The site on this bacterial GNAT family acetyltransferase posed a problem of mixed chemistry. Aromatic and aliphatic side chains lay among charged groups and exposed backbone, so an antibody Fv had to cover greasy surface without leaving polar atoms unpaired. All structures and binding changes described here were computational predictions, not observations.

Target sequence: MLTRADFLSLNFVAKEDFTGSYKGMRFMLHKEVAEEEKKLKVYVWGEPFCFDATPDDQKLSELFAFSEEGLAQAIDWMNERYVLVHSREESTRD

Starting Fv, numbered sequentially along each chain: VH: QVQLVQSGAEVKKPGASVKVSCKASGYNFTSYAMHWVRQAPGQRPEWMGWISPHLDIQKYSQKFQDRVNLTRDTSASTVFMELINLRFEDTAIYYCIRDDTFDPWGQGTLVTVSS VL: EIVLTQSPLSLPVTLGQPASISCRSSQDLLDEFGNNALNWFQQRPGQSPRRLIYKASNRDSGVPDRFSGSGSGTDFTLRISRVEAEDIGVYYCMQNLELPPTFGQGTRLEIK

The predicted pose of the binder on its target:
Amino acid sequence: MLTRADFLSLNFVAKEDFTGSYKGMRFMLHKEVAEEEKKLKVYVWGEPFCFDATPDDQKLSELFAFSEEGLAQAIDWMNERYVLVHSREESTRD
Amino acid sequence: QVQLVQSGAEVKKPGASVKVSCKASGYNFTSYAMHWVRQAPGQRPEWMGWISPHLDIQKYSQKFQDRVNLTRDTSASTVFMELINLRFEDTAIYYCIRDDTFDPWGQGTLVTVSS
Amino acid sequence: EIVLTQSPLSLPVTLGQPASISCRSSQDLLDEFGNNALNWFQQRPGQSPRRLIYKASNRDSGVPDRFSGSGSGTDFTLRISRVEAEDIGVYYCMQNLELPPTFGQGTRLEIK
Repeated sequence: MLTRADFLSLNFVAKEDFTGSYKGMRFMLHKEVAEEEKKLKVYVWGEPFCFDATPDDQKLSELFAFSEEGLAQAIDWMNERYVLVHSREESTRD
Repeated sequence: QVQLVQSGAEVKKPGASVKVSCKASGYNFTSYAMHWVRQAPGQRPEWMGWISPHLDIQKYSQKFQDRVNLTRDTSASTVFMELINLRFEDTAIYYCIRDDTFDPWGQGTLVTVSS
Repeated sequence: EIVLTQSPLSLPVTLGQPASISCRSSQDLLDEFGNNALNWFQQRPGQSPRRLIYKASNRDSGVPDRFSGSGSGTDFTLRISRVEAEDIGVYYCMQNLELPPTFGQGTRLEIK
């Protein structure tokens, strides 16, 4: 499962998108300003393609508060969506 | 008590590689990520990268991204830093550092690159 | 990259007297949560660095209260109210506002 330790500080996410993979699921964390409020936009999709190469209708996304509490909710959401989006279990190096 | 114990000093020639280990104890290894920082003689400390504790997620300094590789062996509670194509200016003390507080630091590993 | 400039680089002090170390940042270090993303580390001779101060002014657990951090924005100070022999070493500031996190040059504290 994804945990908080798998993610860099929100200070860094505020400056640059944070992308990664978890056992066939890809994800991206993005700071988005919506209605003059800072939000954490989170995307998940199945391998093998990067964000730009994956059609929008193959991605799931959700908005959370741009805060540690919002990130905790986002991690739970990503773990819940894993079964919907992962393409297959791959060999991993852990 | 929390400890990060690094492998011993290395002497290498230009063009070689070095792999430094960092063994963690006293805490749950999968609960904390790891940073790597180096300090060359007379220079300020310099961040090299970060590795997630149990997933294949790394972030690297742009300066080092073509030459550094961070890996781990979870069963051994150990993180590894490999630096390839060594140059004289890579002579430095290399430190592993536990996220997210940048504390504690390993004891440091002196890597000397000389002909 | 954010550049941190420490002064002085060498600081001889008399035991029992105060010491102050300055860290100036090339950019404002106020983060999106209202905190200054500035840390102070101490490296005693022969030892690994140890964090003293985070978020500019918060002391870590076990750090003596003679150490204090202050400042905001681009200008920060580490102060030791009464220097003791165990305080000998090198002090670094570090920013964690953006990647890469960056360090100052270090200030070597010595007893004169």

The first mutant was heavy-chain S52K/I57V. In the parent, S52 hydrogen-bonded to target D6, and I57 rested against target F27. Predicted binding was greatly diminished. The mutant could not be placed reliably on the target. Lysine may have been too long for the serine's space, but the two mutations were not separated.

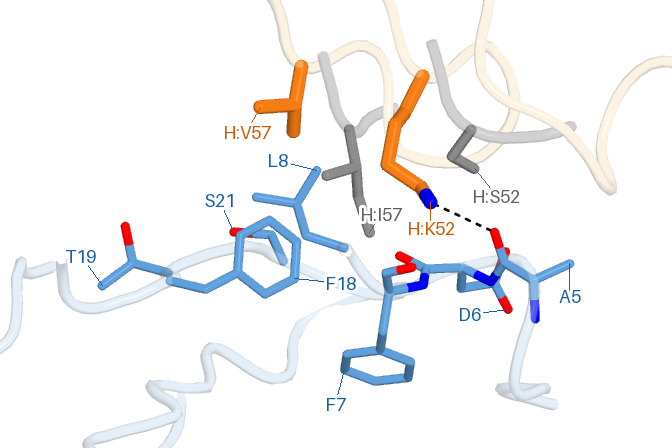
Heavy-chain S52K/I57V near target D6, F7 and F18, with old side chains gray, new ones orange and target residues blue. Here and below, any dashes link polar atoms that lie close in one sampled model; some don't hold up in repeat predictions, and the text doesn't count them.

Next came heavy-chain S31Y with light-chain L97S. S31 only grazed target A5, while L97 lay against target K15. The pair badly hurt modelled binding. Y31 still only grazed A5, and S97 merely brushed target N11, F12 and K15. Lost packing against the lysine seemed the likelier cause, though the tyrosine could have contributed.

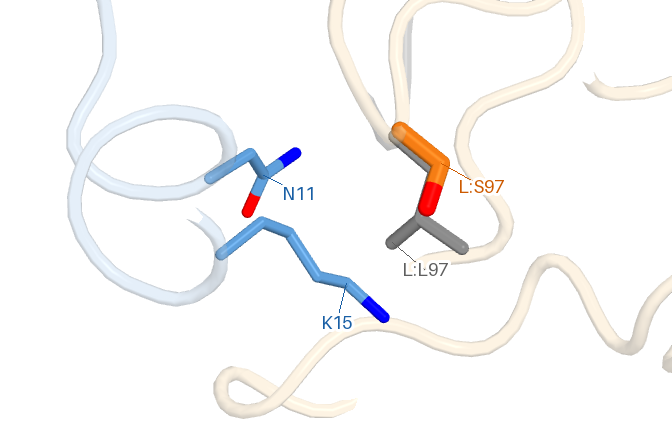
Light-chain L97S beside target N11 and K15.

Heavy-chain P53D with light-chain E98L replaced residues that touched target A5 and K15, respectively. Set against the parent, this mutant was predicted to be a far weaker binder. No dependable pose emerged. An acid near target D6, a loosened loop or the loss of negative charge near K15 could each have mattered.

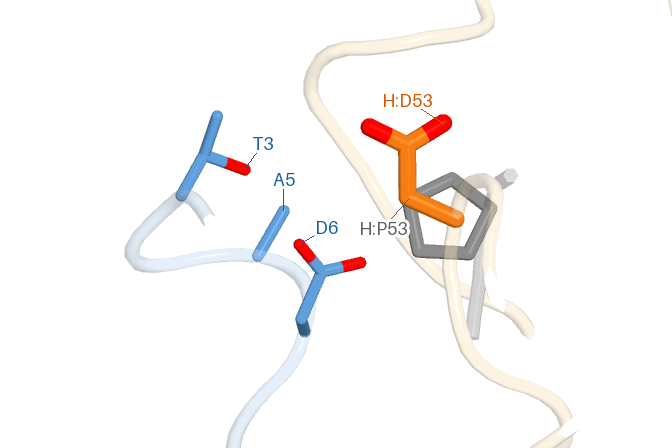
Heavy-chain P53D beside target T3, A5 and D6.

Heavy-chain W50Y/S52N/L55E altered much of CDR-H2. W50 had covered target D6, F7, L8 and F18, S52 had bonded to D6, and L55 had met target L2, D6 and Y22. The model returned severely impaired binding and no trustworthy geometry. A smaller ring and a carboxylate beside D6 were plausible liabilities, but no single mutation could be blamed.

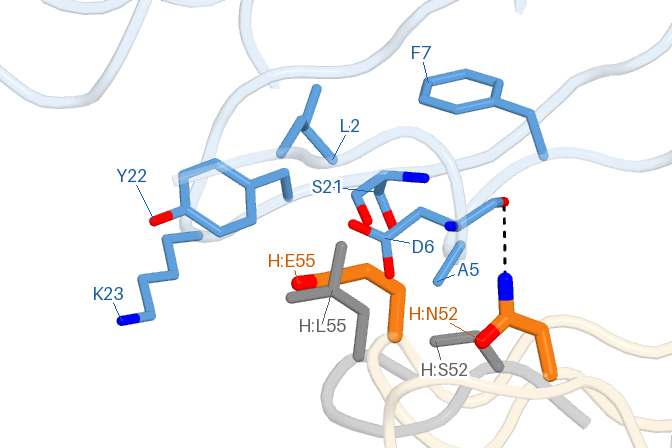
Heavy-chain S52N/L55E among target L2, D6 and Y22.

In light-chain E32Q/L97W, the original glutamate had touched target A14 and formed salt bridges with target K31 and K38, and the leucine had leaned on target K15. Following these mutations, the computed complex was much less stable. Its contacts were uncertain. Neutral glutamine could not have kept the salt bridges, and tryptophan may also have been too bulky.

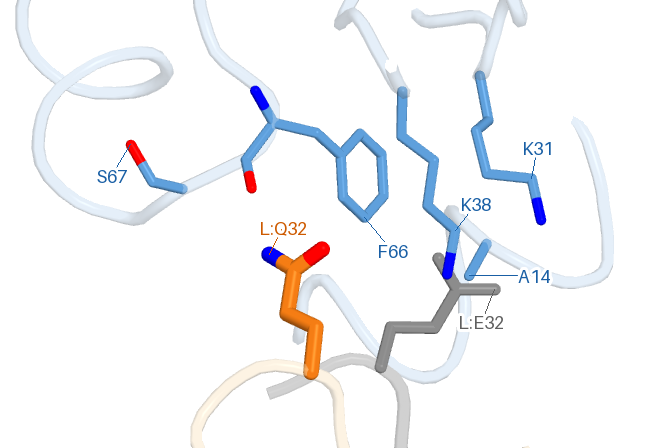
Light-chain E32Q laid onto the parent's pose, near target A14, K31 and K38.

Light-chain E32D shortened that same lysine-bridging acid by a methylene. With it, the Fv appeared to bind more tightly in the model. D32 kept both salt bridges, gave up target A14 and added a hydrogen bond from its backbone to target K38. The shorter acid probably let the loop settle closer with its charge intact. This mutant became the parent.

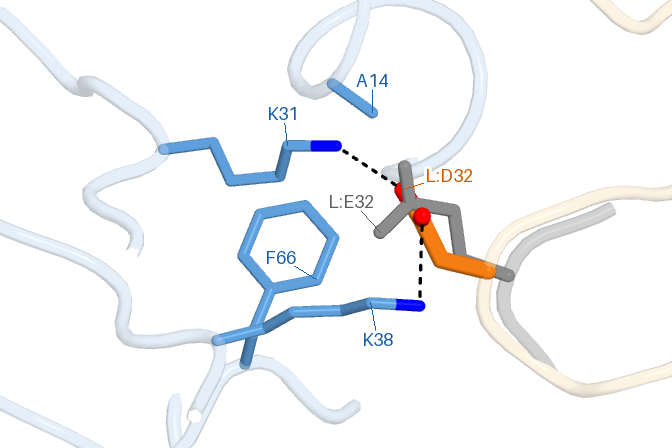
Light-chain E32D with target A14, K31 and K38.

Heavy-chain L55I/I57T came with light-chain N96D. In this parent, L55 touched target D6 and Y22, I57 touched target F18 and F27, and N96 lay on target F12 with its backbone bonded to target N11. Predicted binding was enhanced. I55 additionally reached target L2 and F27. T57 sat on target F18 and G20 and hydrogen-bonded to the backbone of target S21. D96 kept the asparagine's contacts, and heavy-chain K59 gained a salt bridge to target E16. Pairing a hydroxyl with exposed backbone may have helped, although its share was unknown. All three mutations were carried forward.

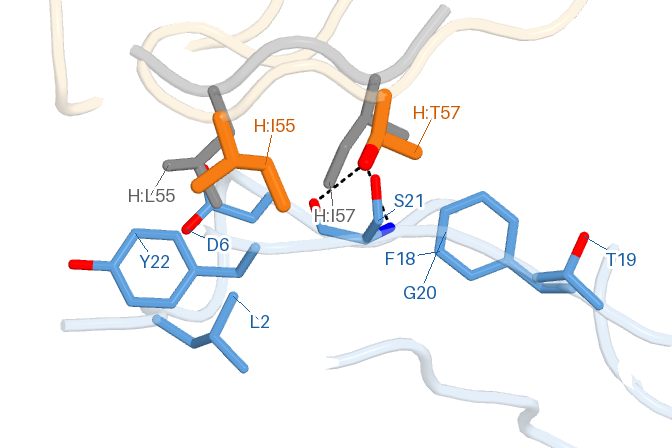
Heavy-chain L55I/I57T near target L2, D6, F18, S21 and Y22.

Heavy-chain I55L, a reversion, was then paired with light-chain F33Y. I55 had contacted target L2, D6, Y22 and F27, and F33 had rested on target L10 and F66. The combination helped computed binding. Y33 kept the ring's packing and added a hydrogen bond to the backbone of F66, while L55 touched only D6 and F27. Heavy-chain S52, P53 and H54 engaged target D6 further, although H54 lost its bond to target M1 and T57 left target F18 and G20. Either the new hydroxyl or the closer fit around D6 could have explained the gain. Both mutations entered the parent.

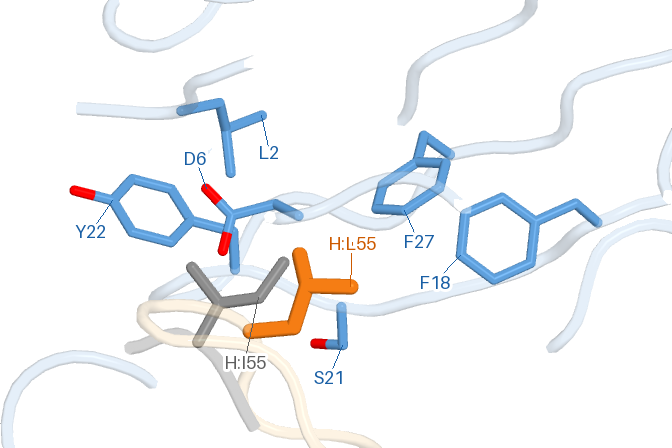
Heavy-chain I55L among target L2, D6, Y22 and F27.

Light-chain L99H replaced a leucine lying against target F12. Compared with the parent, the mutant was a much weaker binder by prediction. H99 kept F12, touched target N11 and bonded through its backbone to target K15. Heavy-chain L55 and T57 gained packing, but S52 lost its hold on target D6, as did the backbone of H54. Accommodating histidine may have shifted the Fv at the expense of those bonds.

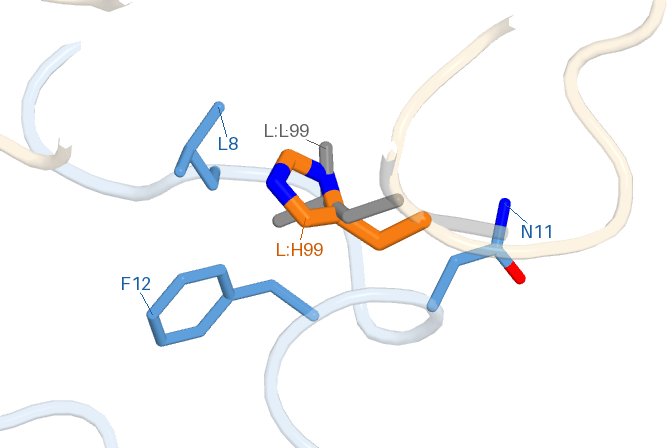
Light-chain L99H near target L8, N11 and F12, with the parent laid onto the new pose.

Heavy-chain T30A trimmed a residue that only skimmed target T3 and A5. The calculation gave essentially unaltered binding. A30 remained marginally in reach of A5, suggesting that the threonine had contributed little. The parent was kept.

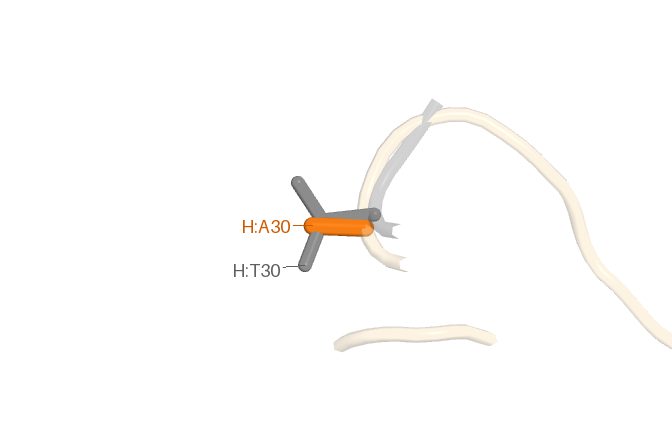
Heavy-chain T30A, with no target residue close enough to draw.

Heavy-chain L55F put a ring where leucine had met target D6 and F27. Afterward, the modelled complex was far less stable. F55 also reached target L2, F7 and F18, but heavy-chain T57 stopped packing against target S21. Hydrogen bonds from heavy-chain K59 to target T19 and from light-chain D96 to target N11 disappeared. The ring probably wedged the surfaces out of register despite its wider contact.

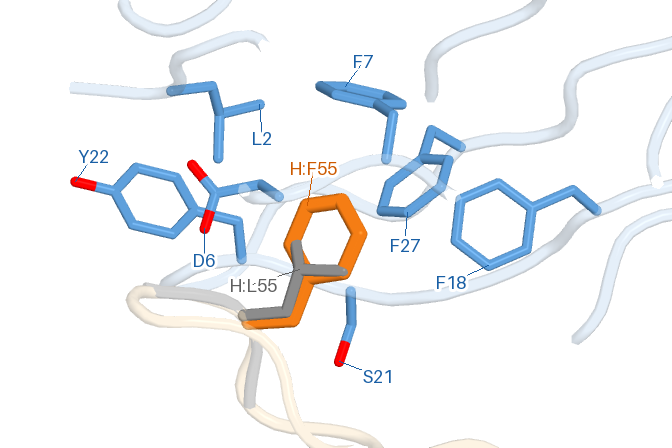
Heavy-chain L55F among target L2, D6, F7, F18 and F27.

Light-chain Y33W enlarged the ring that covered target L10 and F66 and bonded to the latter's backbone. With it, the Fv was predicted to bind about as tightly. W33 retained the packing without the hydrogen bond, so its larger face perhaps compensated. The parent kept tyrosine.

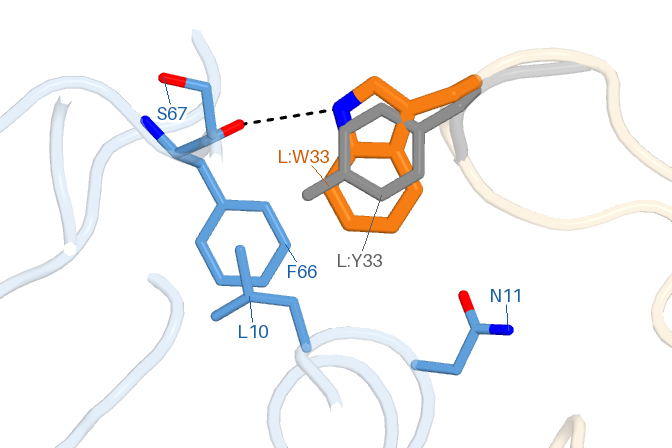
Light-chain Y33W beside target L10 and F66.

Heavy-chain S31H changed a serine at the fringe of target A5. Computed binding was roughly preserved. Histidine made equally little contact and was not carried forward. This tolerance hinted that light-chain L97S had caused the earlier loss alongside S31Y, although histidine was an imperfect stand-in for tyrosine.

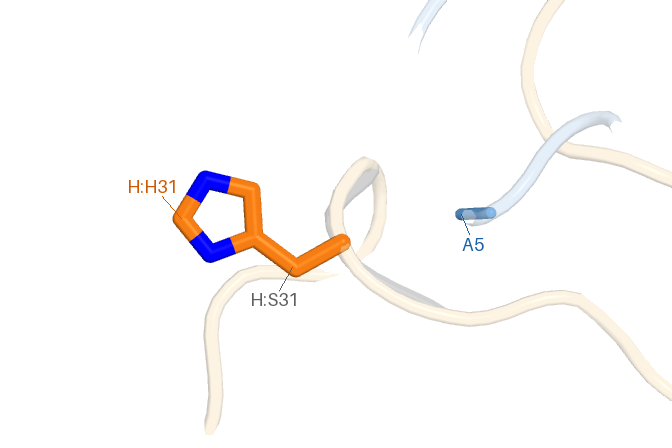
Heavy-chain S31H near target A5.

Light-chain L99P again replaced the leucine on target F12. It hurt predicted binding severely. Proline still touched F12, but light-chain D96 lost both F12 and its bond to target N11, and heavy-chain T57 lost its packing on target S21. As with histidine, the cost seemed to arise elsewhere, suggesting that leucine helped seat the whole interface.

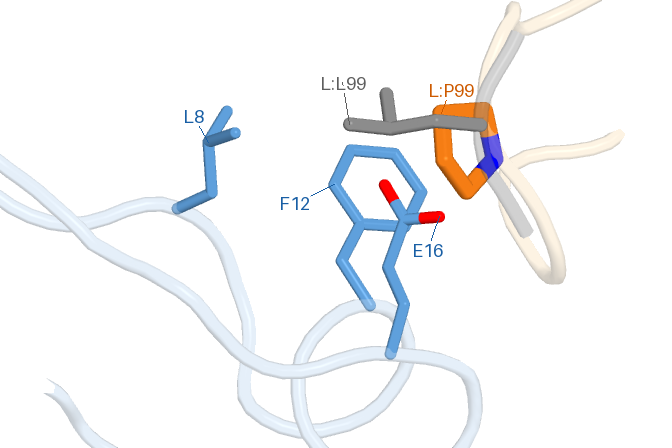
Light-chain L99P near target L8, F12 and E16.

Heavy-chain S52K/T57G removed the hydroxyl-bearing residues bonded to target D6 and to the backbone of target S21. Against the parent, this mutant was expected to be a far weaker binder. It gave no credible pose, so contacts could not explain the loss. Both mutants containing S52K had fared poorly, hinting that fit beside D6 mattered more than opposite charge, but lysine was never tested alone.

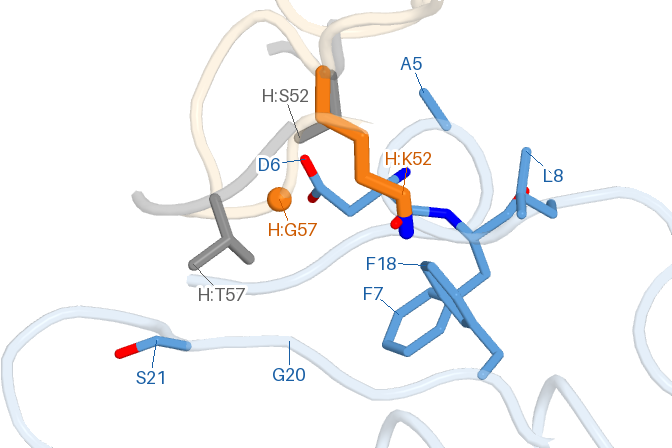
Heavy-chain S52K/T57G laid onto the parent's pose, near target D6, F18 and S21.

The best design carried heavy-chain I57T and light-chain E32D/F33Y/N96D. It was predicted to bind far better than the starting Fv, with a confidently modelled interface.

Final sequence: VH: QVQLVQSGAEVKKPGASVKVSCKASGYNFTSYAMHWVRQAPGQRPEWMGWISPHLDTQKYSQKFQDRVNLTRDTSASTVFMELINLRFEDTAIYYCIRDDTFDPWGQGTLVTVSS VL: EIVLTQSPLSLPVTLGQPASISCRSSQDLLDDYGNNALNWFQQRPGQSPRRLIYKASNRDSGVPDRFSGSGSGTDFTLRISRVEAEDIGVYYCMQDLELPPTFGQGTRLEIK

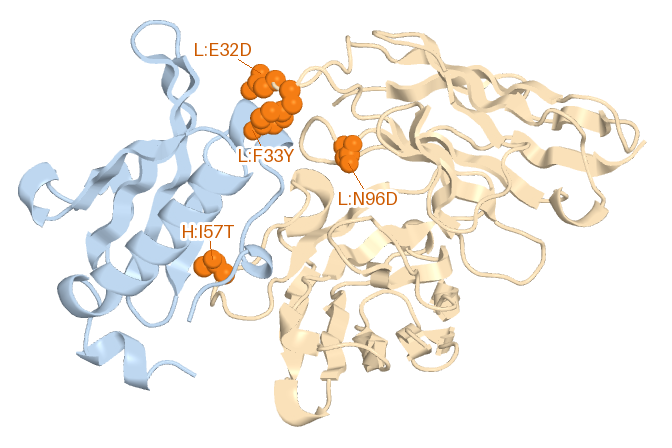
The whole final complex, with the target pale blue, the binder pale orange and side chains that differ from the start as orange spheres.

On the heavy chain, the predictions favored a closely fitted CDR-H2. W50 covered target F7, L8 and F18, while a small S52 and nearby H54 bonded to target D6. Position 55 suited a medium aliphatic side chain. D56, T57 and K59 paired with target backbone at T19, S21 and K23, and D56 also bridged to target R93. Positions 30 and 31 offered little.

On the light chain, they favored a short acid at 32 for target K31 and K38, tyrosine or tryptophan at 33 for target L10 and F66, and leucines at 97 and 99 for target K15 and F12, with D31 and the backbone of 96 holding target N11. They disfavored phenylalanine at heavy-chain 55 and histidine or proline at light-chain 99, each of which kept or gained local contacts while hydrogen bonds elsewhere were lost. Less certainly, since the evidence came from combined mutations, they also disfavored enlarging heavy-chain 52 or neutralizing light-chain 32.